# A nanobody against probable cold shock protein A

A phenylalanine in a loop of probable cold shock protein A forms the centre of the site studied here. Several side chains of the starting nanobody gather around its ring, while the binder's CDR3 loop reaches a neighbouring arginine and a tyrosine in a helix.

Target sequence: MAQGTVKWFNAEKGFGFIAPEDGSADVFVHYSEIQGNGFRTLEENQRVEFEVGEGAKGPQAQQVHAL

Starting nanobody: QVQLQESGGGLVQAGGSLRLTCALSERISSFRIIGWFRQPPGKEREFVASLNPASGSTHYTDSVKGRFTISRDNAENTLYLQMNSLKTEDTAVYYCAAERPTRSPYDPLKIYWGQGTQVTVSS

Here is the predicted structure of the unmutated complex.
Amino acid sequence: MAQGTVKWFNAEKGFGFIAPEDGSADVFVHYSEIQGNGFRTLEENQRVEFEVGEGAKGPQAQQVHAL
Amino acid sequence: QVQLQESGGGLVQAGGSLRLTCALSERISSFRIIGWFRQPPGKEREFVASLNPASGSTHYTDSVKGRFTISRDNAENTLYLQMNSLKTEDTAVYYCAAERPTRSPYDPLKIYWGQGTQVTVSS
């Protein structure tokens, strides 16, 4: 639903942040939400499509697909 | 401890073909997903192709569909990328990658990478 660009992703920790295209605040992404090409990692500056959900520590990305 | 070694890169004219090989130091079946990424000059590394060893399912980035084929040889612990109809935009360092399974979201994600092999496509 939303689109953005991966700001950074740390594969060892298994999480990172997405900068939404609309300029809203960065959104947390955990590797368990990464779908699509099989690898559960994202590359810096990778464009992604995602849904925004509410997590215990604020908004988080769900159903993340690399574009 | 897992070692991945790419080979088969080189210089090729546009329209040509190359076959990349990745030798893995462990059985392919020990990984959840294996595949290929590439890093074009001056750009970030990008996904190319993946293969799920358990299901045999494959995925390709759109720019290589119909031209590239990922495959494996389980007995030789080897992953391949057949690249046909090469274009100058395919010029990149190609990396093979292999990701371990996890049992829970608390498990660290572990992805192993090769050192890369240069593919240069001239016009």

Every structure and outcome here is predicted, and none is measured. Residues are numbered sequentially along each chain, not by an antibody scheme. Each mutant is made from the best design so far and compared with it.

## CDR3 beside target Y31 and R40

How should the CDR3 mutant D107N rank against the starting design? Below it in predicted binding. Binder D107 uses its backbone to hydrogen-bond to target Y31, whereas the asparagine bonds to the backbone of target A11 and rests against G14. Binder P108 and I111 gain packing, but target R40 loses its contact with binder R32, its salt bridge with E99 and its hydrogen bond with T102. Removing the charge may rearrange CDR3.

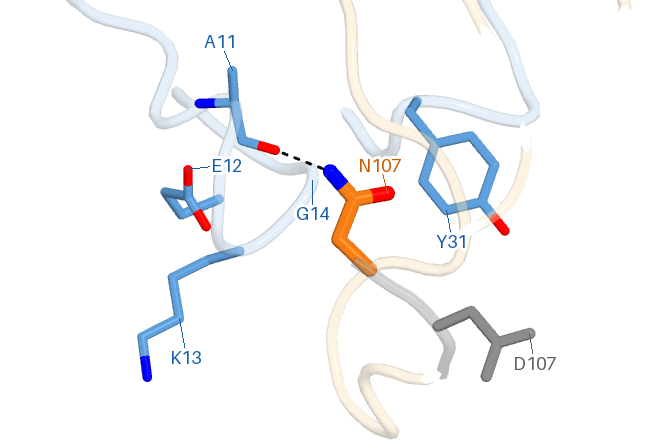
D107N near target A11, E12, K13, G14 and Y31, with the old binder laid onto the new pose, the old side chain gray, the new one orange and target residues blue. Dashes in these pictures mark polar contacts in a single prediction; some don't hold up in repeat predictions, and the text doesn't count them.

Does E99D, also in CDR3, push affinity up or down? Down, the prediction says. Binder E99 lies against target F39 and holds R40 through both a salt bridge and a hydrogen bond to its backbone. Aspartate, one carbon shorter, keeps the packing and salt bridge but loses the hydrogen bond. Reach seems to matter, since new contacts from binder R100 to target R40 and binder L109 to target G14 do not compensate.

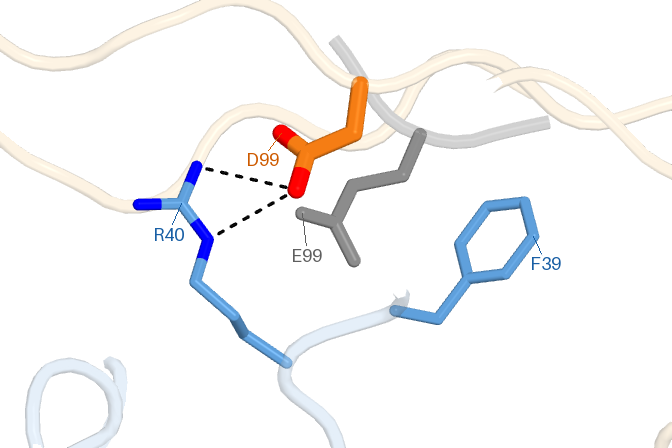
E99D beside target F39 and R40.

Is it true that D107I would impair recognition of the target? Yes, the predicted damage is severe. Where binder D107 bonded to target Y31, the mutant cannot be placed reliably on the target at all. A branched, hydrophobic residue may disturb a loop shape that aspartate supports.

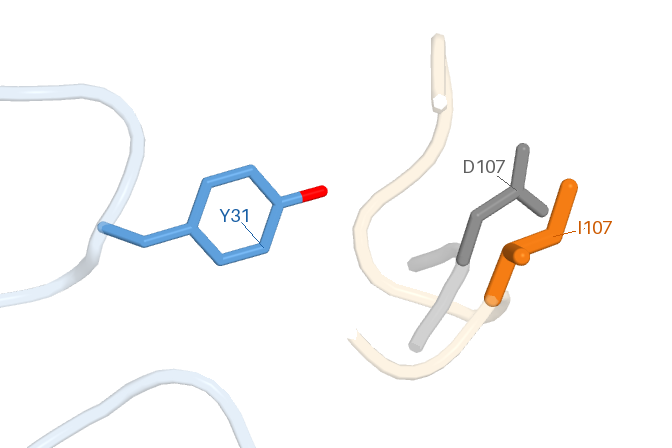
D107I beside target Y31.

## CDR1 and CDR3 around target F39

Where does the CDR1 mutant I33R stand relative to the best design so far? Far behind in computed binding. Binder I33 sits against target G38 and F39, and with arginine no dependable complex emerges. A long, charged side chain is probably a poor substitute for compact hydrophobic surface beside the ring.

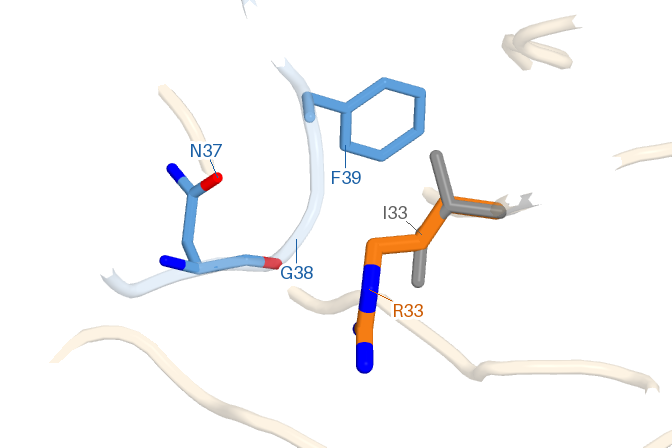
I33R laid onto the earlier design's pose, with target N37, G38 and F39.

Is E99M expected to bind the target worse? Yes, much worse. Methionine could in principle cover target F39 as binder E99 does, but it cannot reproduce the salt bridge to R40 and is a poor hydrogen-bond partner. That explanation remains an inference, because the mutant's position on the target is uncertain.

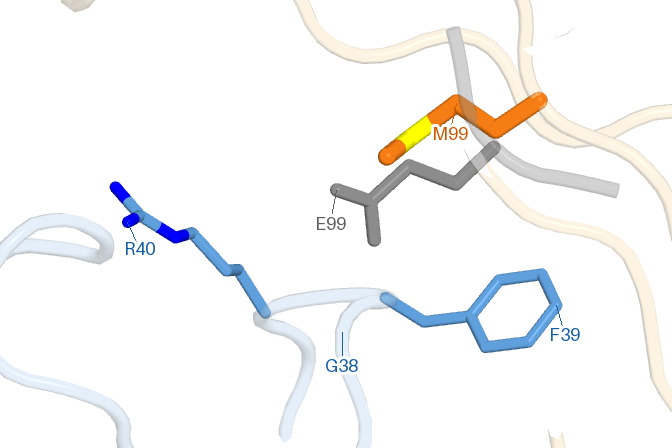
E99M with target G38, F39 and R40.

## CDR3 and CDR1 on the flanks of target R40

How does the CDR3 mutant L109Y compare with the best design so far, still the starting nanobody? It comes out ahead in predicted affinity and is carried forward. Binder L109 leans on target Y31 and R40; tyrosine keeps the R40 contact and hydrogen-bonds to Y31 through its own backbone.

The binder also shifts. Its R32 gains a bond to the backbone of target N37, its F37 meets target T41, and its R45 meets target E12 while giving up a salt bridge to E43. Packing of binder R32 against target R40 and of binder F47 against target N37 disappears. The benefit may owe as much to this new seating as to the tyrosine ring.

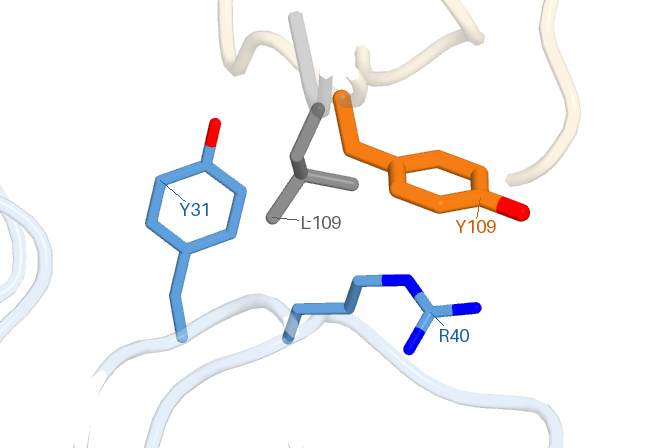
L109Y with target Y31 and R40, the old binder laid onto the new pose.

Would Y109R impair recognition? Yes, modelled recognition weakens. Arginine keeps the backbone bond to target Y31 and touches Y31, S32 and R40, but it brings a positive charge close to R40, and binder D107 loses its bond to Y31. Repulsion plausibly outweighs the added packing.

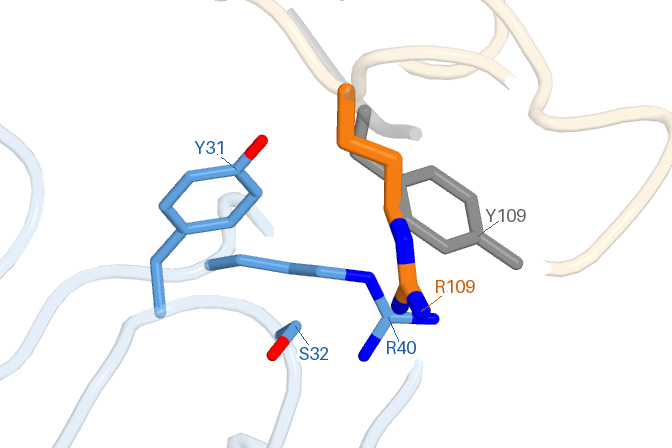
Y109R with target Y31, S32 and R40.

How should R32L, in CDR1, rank against the best design so far? Below it in predicted binding. Binder R32 also sits near the like charge of target R40, but it donates hydrogen bonds to the backbone of target N37 and G38. Leucine makes no lasting contact, so those bonds appear to be worth more than relief from repulsion.

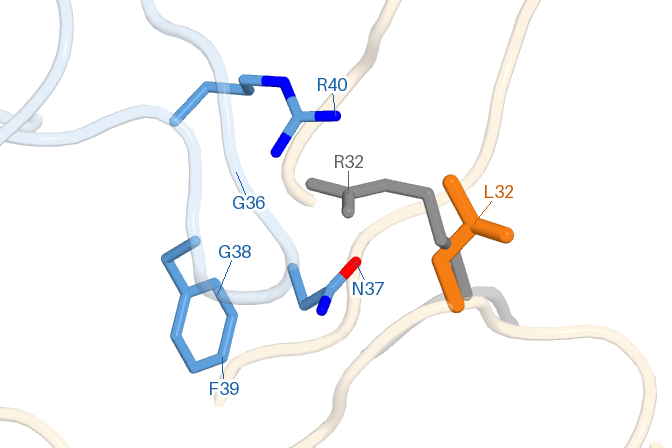
R32L along the target loop from G36 to R40.

Which way does Y109P move affinity? Down, as computed. Proline lies against target Y31 and R40 but loses the backbone bond to Y31, perhaps because it lacks an amide hydrogen and restricts the loop. The binder shifts, surrendering the contacts gained with tyrosine and recovering some starting ones, including the salt bridge from its R45 to target E43.

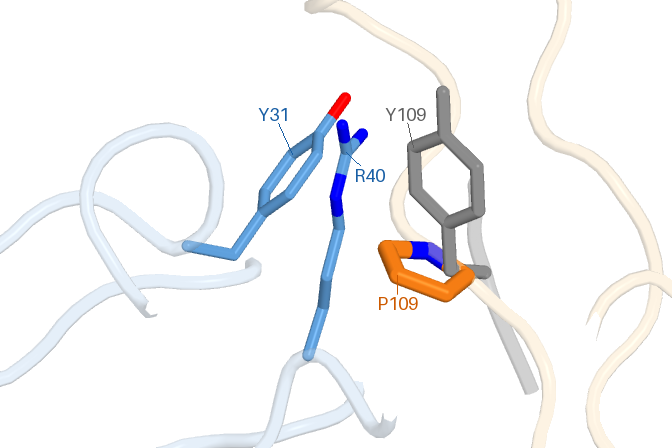
Y109P with target Y31 and R40, the old binder laid onto the new pose.

## CDR3 facing target Y31

Is it true that D107M would harm recognition? True, and the predicted loss is large. In the best design so far, binder D107 hydrogen-bonds to target Y31. Methionine is longer and nonpolar, and the mutant yields no trustworthy arrangement from which to read new contacts.

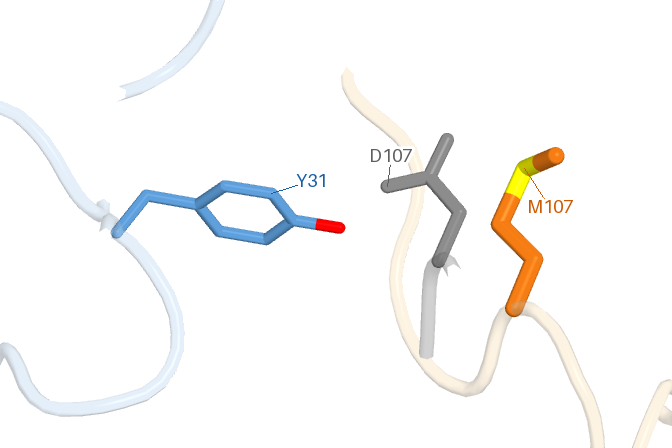
D107M next to target Y31.

Where does D107W stand against the best design so far? Far behind in modelled binding. Tryptophan exchanges the bond to target Y31 for contact with K13. Some packing is added elsewhere, but binder R45 loses its packing and salt bridge with target E12, and binder R32 loses its bond to target N37. Taken with the asparagine, isoleucine and methionine mutants, this suggests that position 107 suits a small, acidic residue.

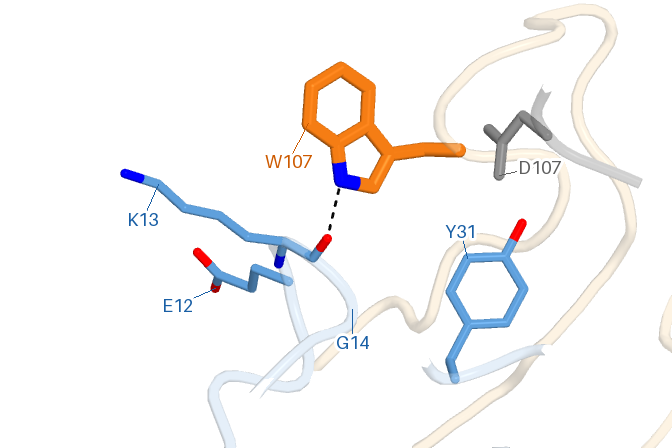
D107W with target E12, K13, G14 and Y31.

## The pocket for target F39

Is I34R, in CDR1, expected to bind worse? Yes, by a wide margin. Binder I34 only grazes target F39, yet arginine leaves the complex without a reliable pose. So slight a contact does not explain the loss; the isoleucine may instead support the nanobody's own fold.

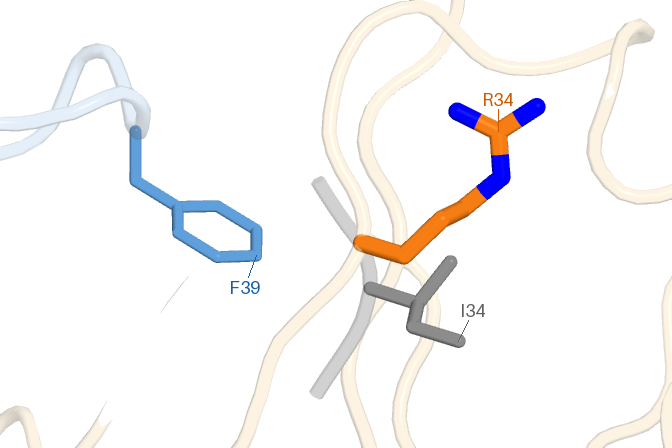
I34R near target F39.

How does A97V, at the base of CDR3, compare with the best design so far? It falls far short in predicted affinity. Alanine and valine both touch target F39, and no contact changes elsewhere, so the contacts give no explanation. Possibly the two extra methyl groups crowd the ring.

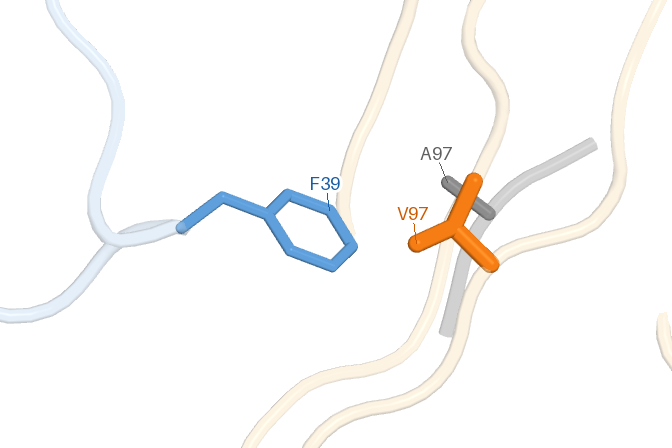
A97V near target F39.

How should I34Y rank in binding the target? Below the best design so far, according to the prediction. Tyrosine, like binder I34, merely brushes target F39, so again the cause is not visible at the interface. It costs less than arginine, which would fit a structural position that tolerates bulk better than charge.

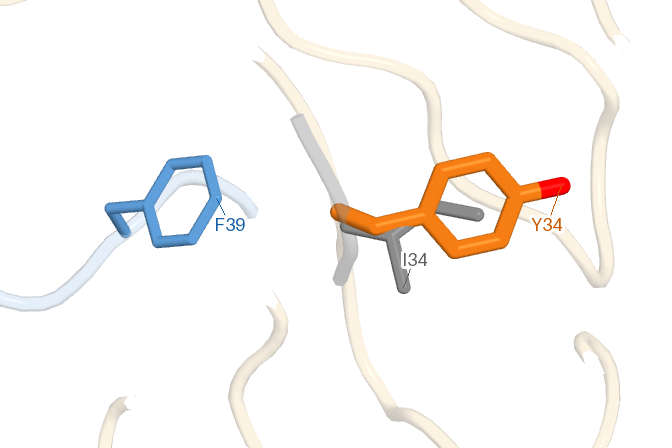
I34Y near target F39.

## CDR3 between target Y31 and R40

Does Y109K push affinity up or down? Sharply down, in the model. Lysine loses tyrosine's backbone bond to target Y31, but lies against Y31 and R40, bonds to the backbones of A11 and R40, and makes a backbone-to-backbone bond with E12. The binder shifts, losing the links from its R32, F37 and R45 to target N37, T41 and E12, respectively, while some starting contacts return. As with arginine, a positive charge here seems unfavorable despite plentiful contacts.

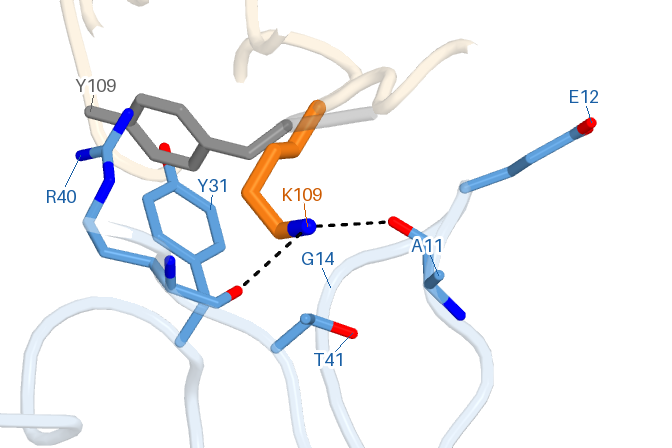
Y109K with target A11, E12, G14, Y31, R40 and T41, the old binder laid onto the new pose.

Is it true that Y109E would impair recognition? Not true: predicted recognition improves, and the mutation is carried forward. Glutamate gives up tyrosine's bond to target Y31 and its packing against R40, and only skims Y31. Binder D107 also loses its bond to Y31. Other binder residues step in: P108 bonds to Y31 through its backbone, K110 rests against that ring, and T102 hydrogen-bonds to target R40. A negative charge may suit the surroundings of R40 and let CDR3 settle differently, although E109 forms no salt bridge with the target.

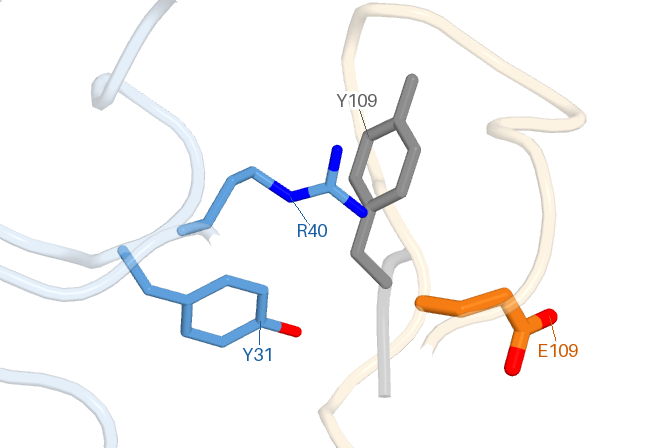
Y109E with target Y31 and R40.

Where does E109V stand relative to the best design so far? Far behind in predicted binding. Valine packs against target Y31 and R40, making more direct contact than glutamate, but binder P108 loses its bond to Y31 and its contact with target S32, and binder K110 leaves Y31. Position 109 seems to matter largely through how it arranges its neighbours.

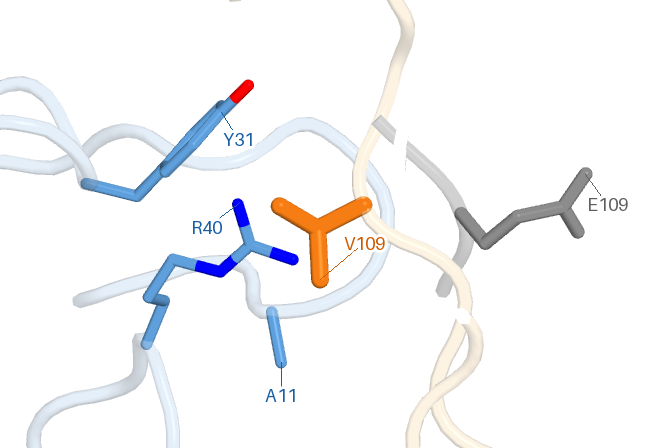
E109V with target A11, Y31 and R40, the old binder laid onto the new pose.

## The whole interface

The best design overall differs from the start only by L109E, reached by way of tyrosine. Its predicted binding is far better than that of the starting nanobody, and its interface is modelled with moderate confidence.

Final nanobody: QVQLQESGGGLVQAGGSLRLTCALSERISSFRIIGWFRQPPGKEREFVASLNPASGSTHYTDSVKGRFTISRDNAENTLYLQMNSLKTEDTAVYYCAAERPTRSPYDPEKIYWGQGTQVTVSS

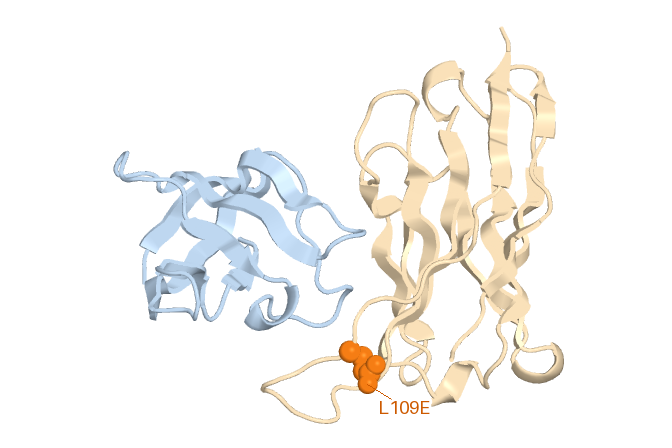
The final complex, with the target pale blue, the binder pale orange and the L109E side chain as orange spheres.

The predictions favor a close-fitting pocket around target F39, lined by binder I33, F37, F47, S50, A97, E99 and I111. Among the residues tried, they prefer hydrophobic isoleucine at 33 and 34 and small alanine at 97. Along the same target loop, they favor binder R32 for its hydrogen bonds to the backbone of N37 and G38, and binder E99 for having both the charge and the length to hold R40.

Near target Y31, they favor aspartate at binder position 107 and glutamate at 109, probably for shaping CDR3, since P108 and K110 make the main contacts there. The things to avoid are positive charge at 33, 34 or 109, added bulk at 34 or 97, valine or proline at 109, and loss of the arginine at 32 or of the acids at 99 and 107.